# Mutating a minibinder against a Pseudomonas GGDEF domain-containing protein

The target is a GGDEF domain-containing protein from Pseudomonas: DPLTQLWNRAGFDALHRHELELAQANEQNAGIIYSDIDHFKRINDTYGHKAGDTVLREAASRLRAALRPEDLLARFGGEEFVALVRVRDHLELSVVANRIRELMEATPIDCAGTPVTMTISAGCTLARHAEELERSLARADAAFYEAKRGGRNRVVSA

The starting minibinder is: MTEPEKEALKLFEEALKSNTKEAYDKLIKYLLSHPDASEKFFENPEFVDKFYILYRKFQRENQ

A model of the two together, with the target as the first chain:
Amino acid sequence: DPLTQLWNRAGFDALHRHELELAQANEQNAGIIYSDIDHFKRINDTYGHKAGDTVLREAASRLRAALRPEDLLARFGGEEFVALVRVRDHLELSVVANRIRELMEATPIDCAGTPVTMTISAGCTLARHAEELERSLARADAAFYEAKRGGRNRVVSA
Amino acid sequence: MTEPEKEALKLFEEALKSNTKEAYDKLIKYLLSHPDASEKFFENPEFVDKFYILYRKFQRENQ
Repeated sequence: DPLTQLWNRAGFDALHRHELELAQANEQNAGIIYSDIDHFKRINDTYGHKAGDTVLREAASRLRAALRPEDLLARFGGEEFVALVRVRDHLELSVVANRIRELMEATPIDCAGTPVTMTISAGCTLARHAEELERSLARADAAFYEAKRGGRNRVVSA
Repeated sequence: MTEPEKEALKLFEEALKSNTKEAYDKLIKYLLSHPDASEKFFENPEFVDKFYILYRKFQRENQ
């Protein structure tokens, strides 16, 4: 992704398969975190598309800083970000996802001297044994939708 | 192949041959900056398998 220097969908899908195979070989768990910037259209409408691009870059930077080098991070499009993280169980996955949420809202983003506050909503789920990526993504996406319906700026686990 | 696809393969071959972080970083920067080239690159399973070895070595150890 030229704007954020994150993987796109194609890179995520290709690397995800190898990461899951490695996790299975080591009897480890992997979790998916599907997140979206709350009210991103409003940020663009209020502050302009240059500010929106700055928000996207900063969101990507905060996500990368919150994750380990071995965790997989991608921008799927627009304001959607997807991560594959190594975790012991669903509780640890929730902790990681909520840490990301907290980091997103903690510090306003400097958009050419104007502070812009942003938050994210996220859904997270463990990748199940022998489960295809599309099913794991769909479950995380459904949980993200519940987070959005529940008032945004929150994480839902599925 | 398009010119970006040829450049991605050239950078890939250089990274495989040299096995250095510098060559890997050039390849990564190019793939991340050229979506069409990266999409085509990742469609080839042999490329993905070899790329993952470099990725595991340099990306997972980059901290």

All structures and effects here are computed predictions, judged at the binding interface rather than measured.

## Step 1: L32→M

What happens when L32, in the binder's second helix, becomes methionine? Predicted binding is reduced, so the starting design remains the baseline. Both residues lie against the target's Q5, L6 and W7 and share a backbone hydrogen bond with its D1. The contacts don't explain the loss, though methionine's flexibility may carry a cost.

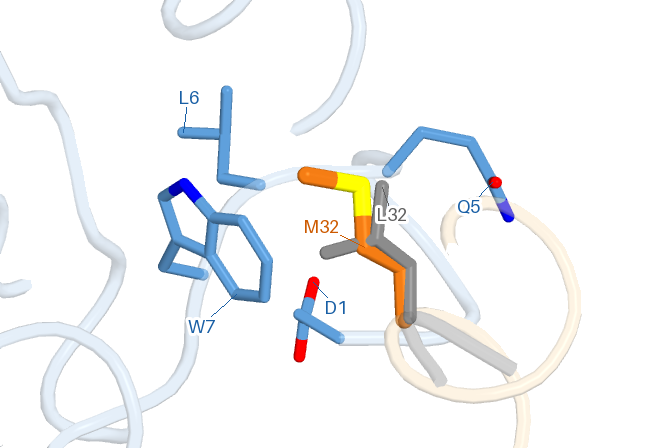
L32→M beside D1, Q5, L6 and W7, with the old side chain in gray, the new one in orange and target residues in blue. In every panel, a dashed line is a polar contact in that particular model; the text goes by what most predictions agree on, which may be fewer bonds.

## Step 2: F42→M and F51→R

How does the binder fare with mutations in both its third and fourth helices? Predicted binding is sharply reduced, and both are dropped. F42 covers the target's W7, A10, G11 and A14, while F51 meets W7 and L15. The variant cannot be placed reliably on the target. Losing two rings and bringing a charge to a hydrophobic patch could both contribute.

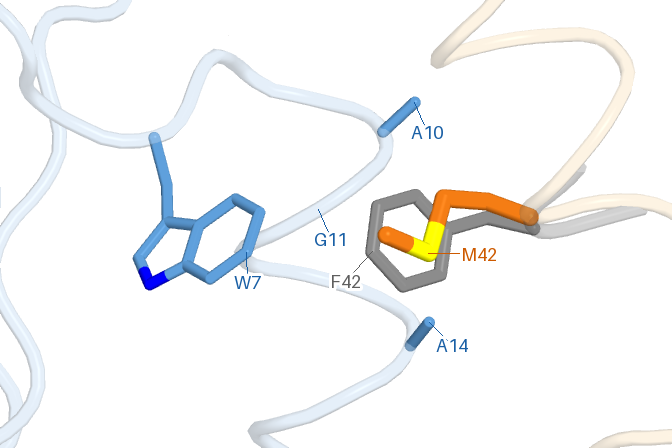
F42→M near target W7, A10, G11 and A14, with the variant overlaid on the earlier design's pose.

## Step 3: K29→E

Does reversing a charge in the second helix matter? Predicted binding is unchanged, and K29 stays. Lysine and glutamate each only graze the target's Q5, suggesting that this position is too peripheral for its charge to count for much.

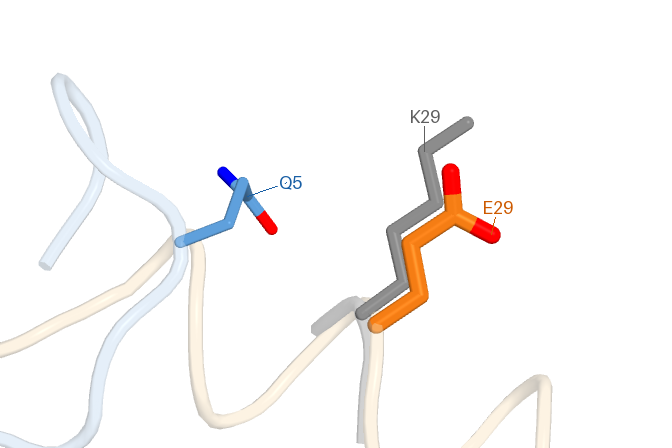
K29→E next to target Q5.

## Step 4: L32→P

What about proline at position 32? It reduces predicted binding and is set aside. The backbone bond to the target's D1 survives, as do contacts with Q5 and W7, but L6 is lost. Proline's short reach and tendency to distort helices may outweigh the new contacts that binder Y55 makes with target E70 and L72.

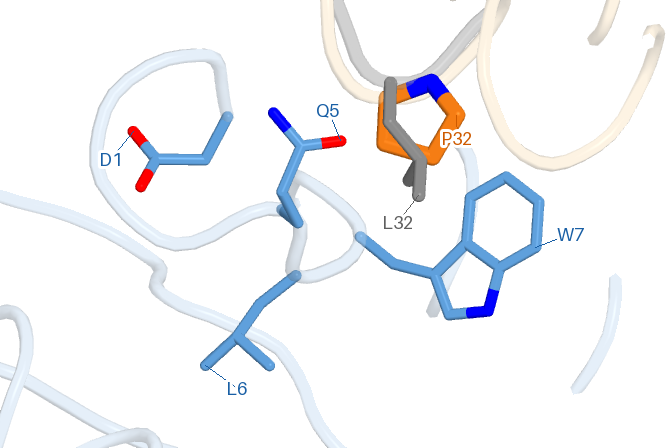
L32→P with target D1, Q5, L6 and W7.

## Step 5: Y52→F

Does the hydroxyl of Y52, in the fourth helix, matter? Without it, predicted binding is reduced, so tyrosine stays. Y52 rests against the target's H18 and E19 and hydrogen-bonds to E19. Phenylalanine keeps H18 and picks up L22 but cannot make that bond, a likely reason for the loss. A new salt bridge from binder D49 to target R17 does not compensate.

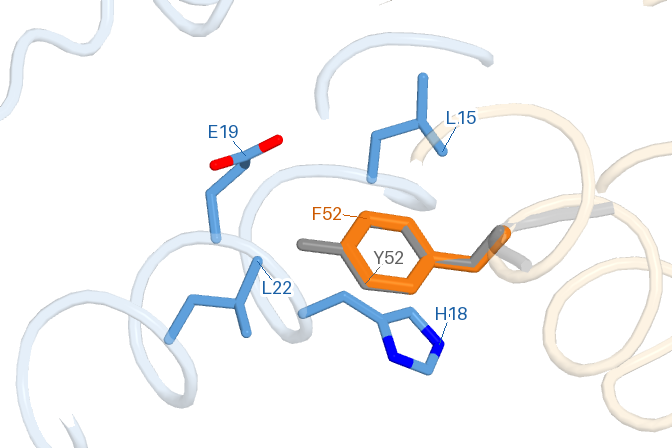
Y52→F among target L15, H18, E19 and L22.

## Step 6: R60→V

What if R60, late in the fourth helix, becomes valine? Predicted binding holds steady, and the baseline keeps arginine. R60 forms a salt bridge with the target's E19 and touches E70, but also sits near the positive R86. Valine retains only E70. Lost attraction and relieved repulsion may cancel, although binder R56 now approaches R86.

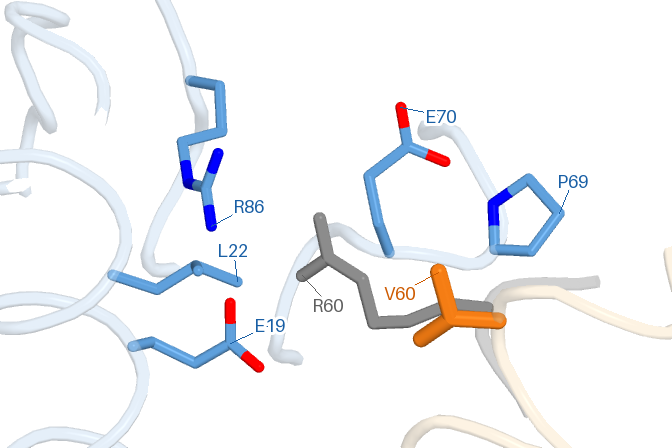
R60→V near target E19, E70 and R86.

## Step 7: Y55→V

How does valine do in place of Y55, in the same helix? Predicted binding is reduced, and the mutation is discarded. Tyrosine leans on the target's L15, whereas valine seems too short to keep any lasting contact. Binder R60 also leaves its target neighbors, while Q59 meets target E70.

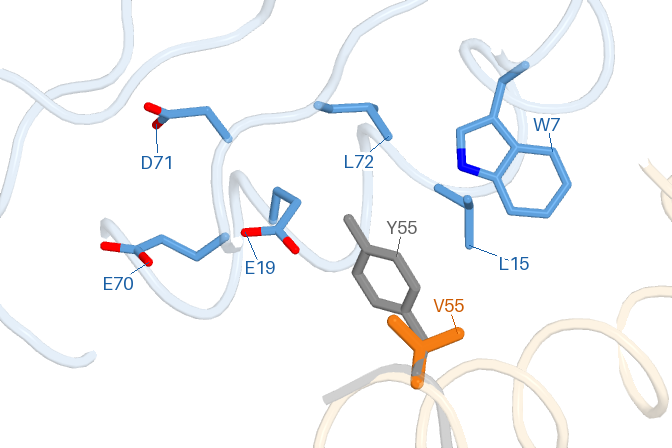
Y55→V with target L15, E19 and E70 nearby.

## Step 8: D49→E

Does a longer acid at position 49 make a difference? Predicted binding is unchanged, so D49 remains. From the fourth helix, either acid hydrogen-bonds to the target's H18. Glutamate also nestles against that histidine, with no evident benefit.

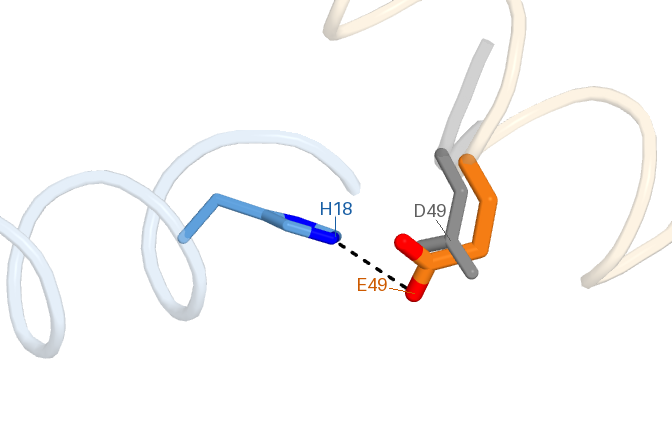
D49→E beside target H18.

## Step 9: I28→V

What does trimming a carbon from I28, in the second helix, do? It improves predicted binding, and V28 enters the baseline. Both side chains touch the target's W7, so the contacts offer no clear explanation. Binder R60 moves away from target E19, E70 and R86, but it also does so in step 7, with the opposite outcome.

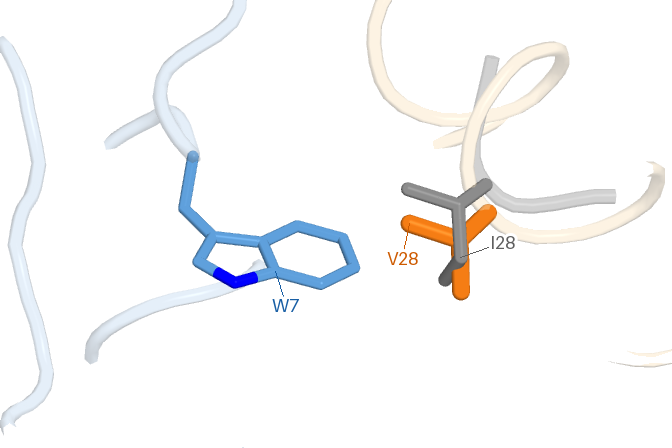
I28→V against target W7.

## Step 10: K29→H and Y55→R

What comes of pairing histidine at 29 with arginine at 55? Predicted binding is reduced, and neither is kept. Binder H29 and S33 gain hydrogen bonds to the target's Q5, while R55 forms a salt bridge with E19 and bonds to the E70 backbone. However, position 55 gives up L15, and binder F42 loses A10. The lost hydrophobic contact may outweigh the polar gains, though the two mutations cannot be separated.

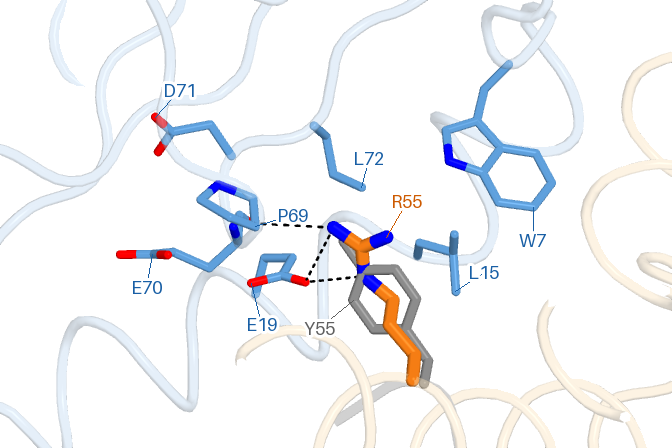
Y55→R among target L15, E19 and E70.

## Step 11: S38→Q

How does glutamine fare at position 38, in the third helix? Predicted binding is improved, and Q38 joins the baseline. Serine by now only brushes the target's N8. Glutamine lies along W7 and N8 and hydrogen-bonds to the backbone of N8 and G11, its extra length apparently bringing the amide within range. Binder L31 also gains contact with W7, and S33 bonds to Q5.

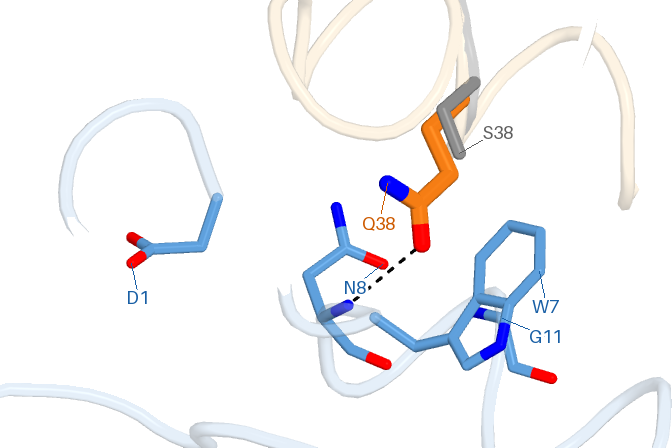
S38→Q with target W7, N8 and G11.

## Step 12: Q38→N

And with the same amide on a shorter side chain? Predicted binding is reduced, so Q38 stays. Asparagine hydrogen-bonds to the target's N8 but loses the snug fit against W7 and N8 and the backbone bonds. Binder L31 slips off W7, and L32 off L6. Reach seems to matter here.

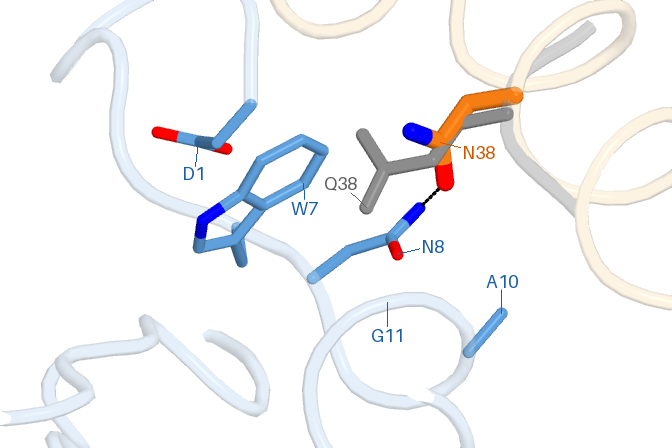
Q38→N beside target W7, N8 and G11.

## Step 13: R56→V

What follows when R56, in the fourth helix, becomes valine? The result is reduced predicted binding, and arginine is retained. R56 lies against the target's L22, probably using its long hydrocarbon stem, while valine makes no consistent contact. A new bond from binder Y55 to the target's E70 backbone does not make up the difference.

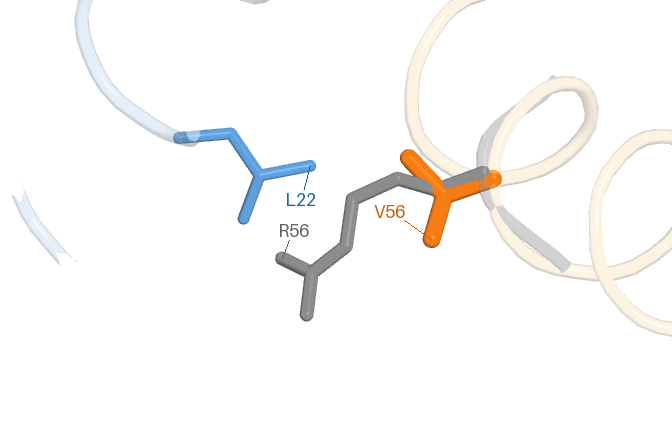
R56→V near target L22.

## Step 14: Y52→T

Can threonine stand in for Y52? Predicted binding is reduced, leaving the baseline as it was. Threonine has a hydroxyl but little reach: it loses the target's E19 and only skims A14, L15 and H18. Binder D49 loses its H18 bond too. Binder Y55 and R56 move onto H18, and Y55 takes over the E19 bond, yet this seems a poor substitute for tyrosine at 52.

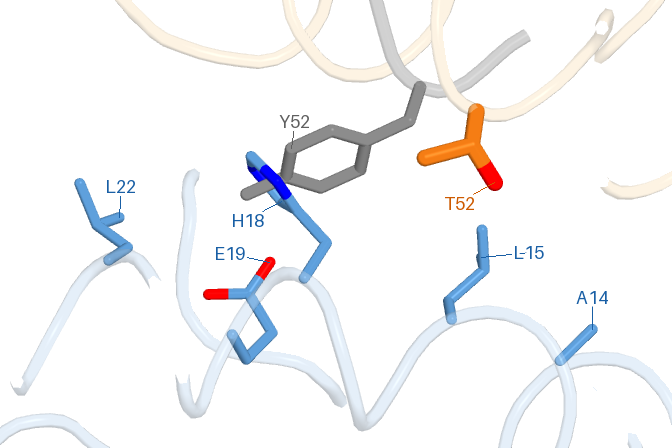
Y52→T among target A14, L15, H18 and E19.

## Step 15: L32→F and S33→D

What do these neighboring mutations in the second helix do together? They improve predicted binding, and both pass into the baseline. F32 keeps leucine's contacts with the target's D1, Q5, L6 and W7, and D33 keeps serine's hydrogen bond to Q5. Binder Q63 gains contact with target P69. A broad ring may cover the loop better, or a carboxylate may accept the bond more strongly, but neither mutation can be credited alone.

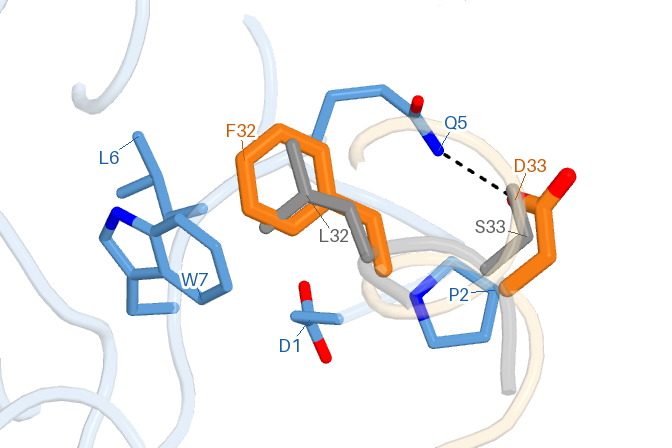
L32→F and S33→D beside target D1, Q5, L6 and W7.

## Step 16: Q38→E

What if position 38 keeps its length but turns acidic? Predicted binding is unchanged, and glutamine stays. Glutamate still lies along the target's W7 and N8 and bonds to the N8 backbone, trading the G11 bond for another to N8. Alongside the serine and asparagine results, this suggests that length matters more than charge.

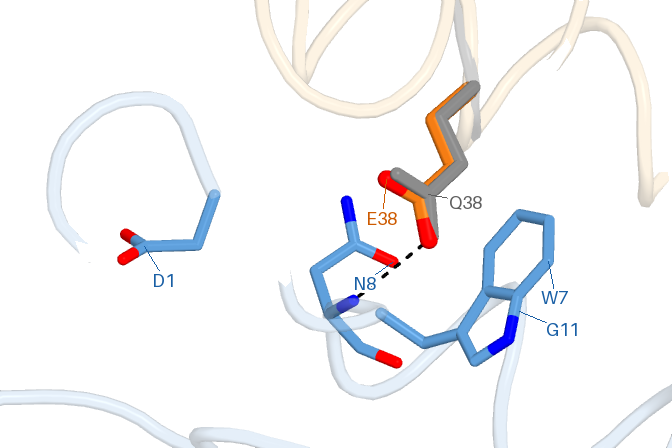
Q38→E with target W7, N8 and G11.

## Step 17: V48→T

How does a hydroxyl at position 48, in the fourth helix, affect things? It leaves predicted binding unchanged and is not adopted. Threonine resembles valine in shape and likewise touches the target's A14. Binder Q59 and Q63 lose their contacts with target P69 at no apparent cost.

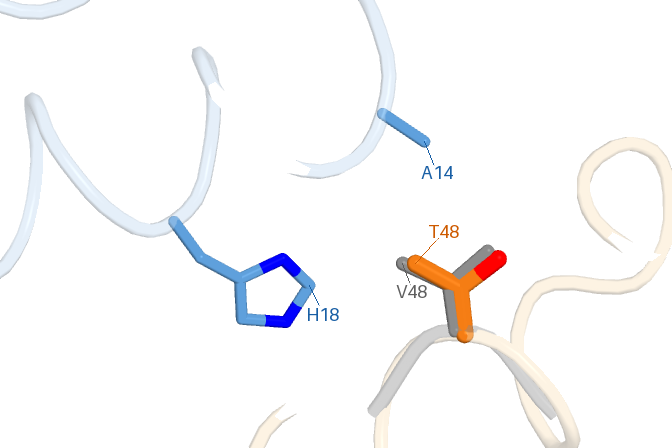
V48→T near target A14 and H18.

## Step 18: L31→M and V48→T

What if that threonine comes with methionine at 31, in the second helix? Predicted binding is again unchanged, and neither is carried forward. M31 touches the target's W7 as leucine does, while T48 now only grazes A14 and H18. Both positions appear to tolerate these modest swaps.

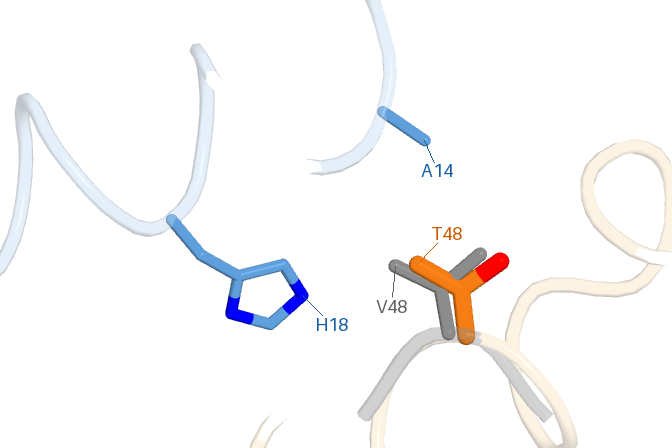
V48→T in the double mutant, with target A14 and H18.

## What this target wants from a binder

The best design carries I28→V, L32→F, S33→D and S38→Q, and its predicted binding is greatly improved over the start, with a confidently modelled interface: MTEPEKEALKLFEEALKSNTKEAYDKLVKYLFDHPDAQEKFFENPEFVDKFYILYRKFQRENQ

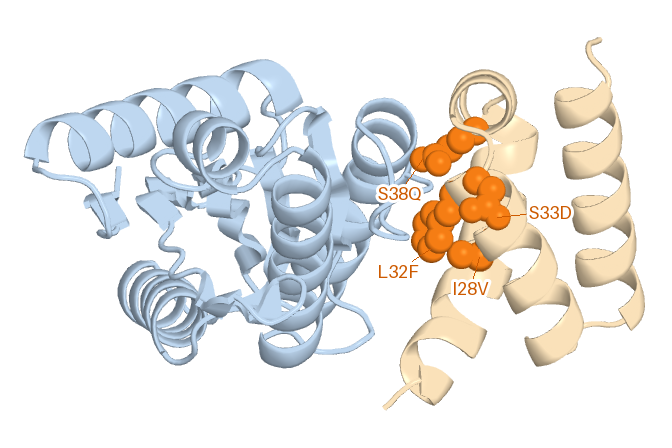
The final complex, with the target in pale blue, the binder in pale orange and side chains that differ from the start as orange spheres.

The predictions favor a hydrophobic cluster around the target's W7, built from binder V28, L31, F32, F42 and F51. Valine is preferred to isoleucine at 28, and F32 works well paired with D33, which bonds to target Q5. Position 38 calls for a long polar side chain, glutamine or glutamate, that reaches W7 and the N8 backbone.

Along the target's helix, they favor Y52 for its ring against H18 and its bond to E19, Y55 for covering L15, and the long R56 for reaching L22. Either acid at binder position 49 suits H18. Binder positions 29, 48 and 60 tolerate the single swaps tried.

The predictions argue against methionine or proline at 32, shorter side chains at 38, 52, 55 or 56, and removing the Y52 hydroxyl. Replacing F42 and F51 together is the costliest change modelled. Extra hydrogen bonds and salt bridges are no guarantee of better predicted binding, especially when hydrophobic contact is lost along the way.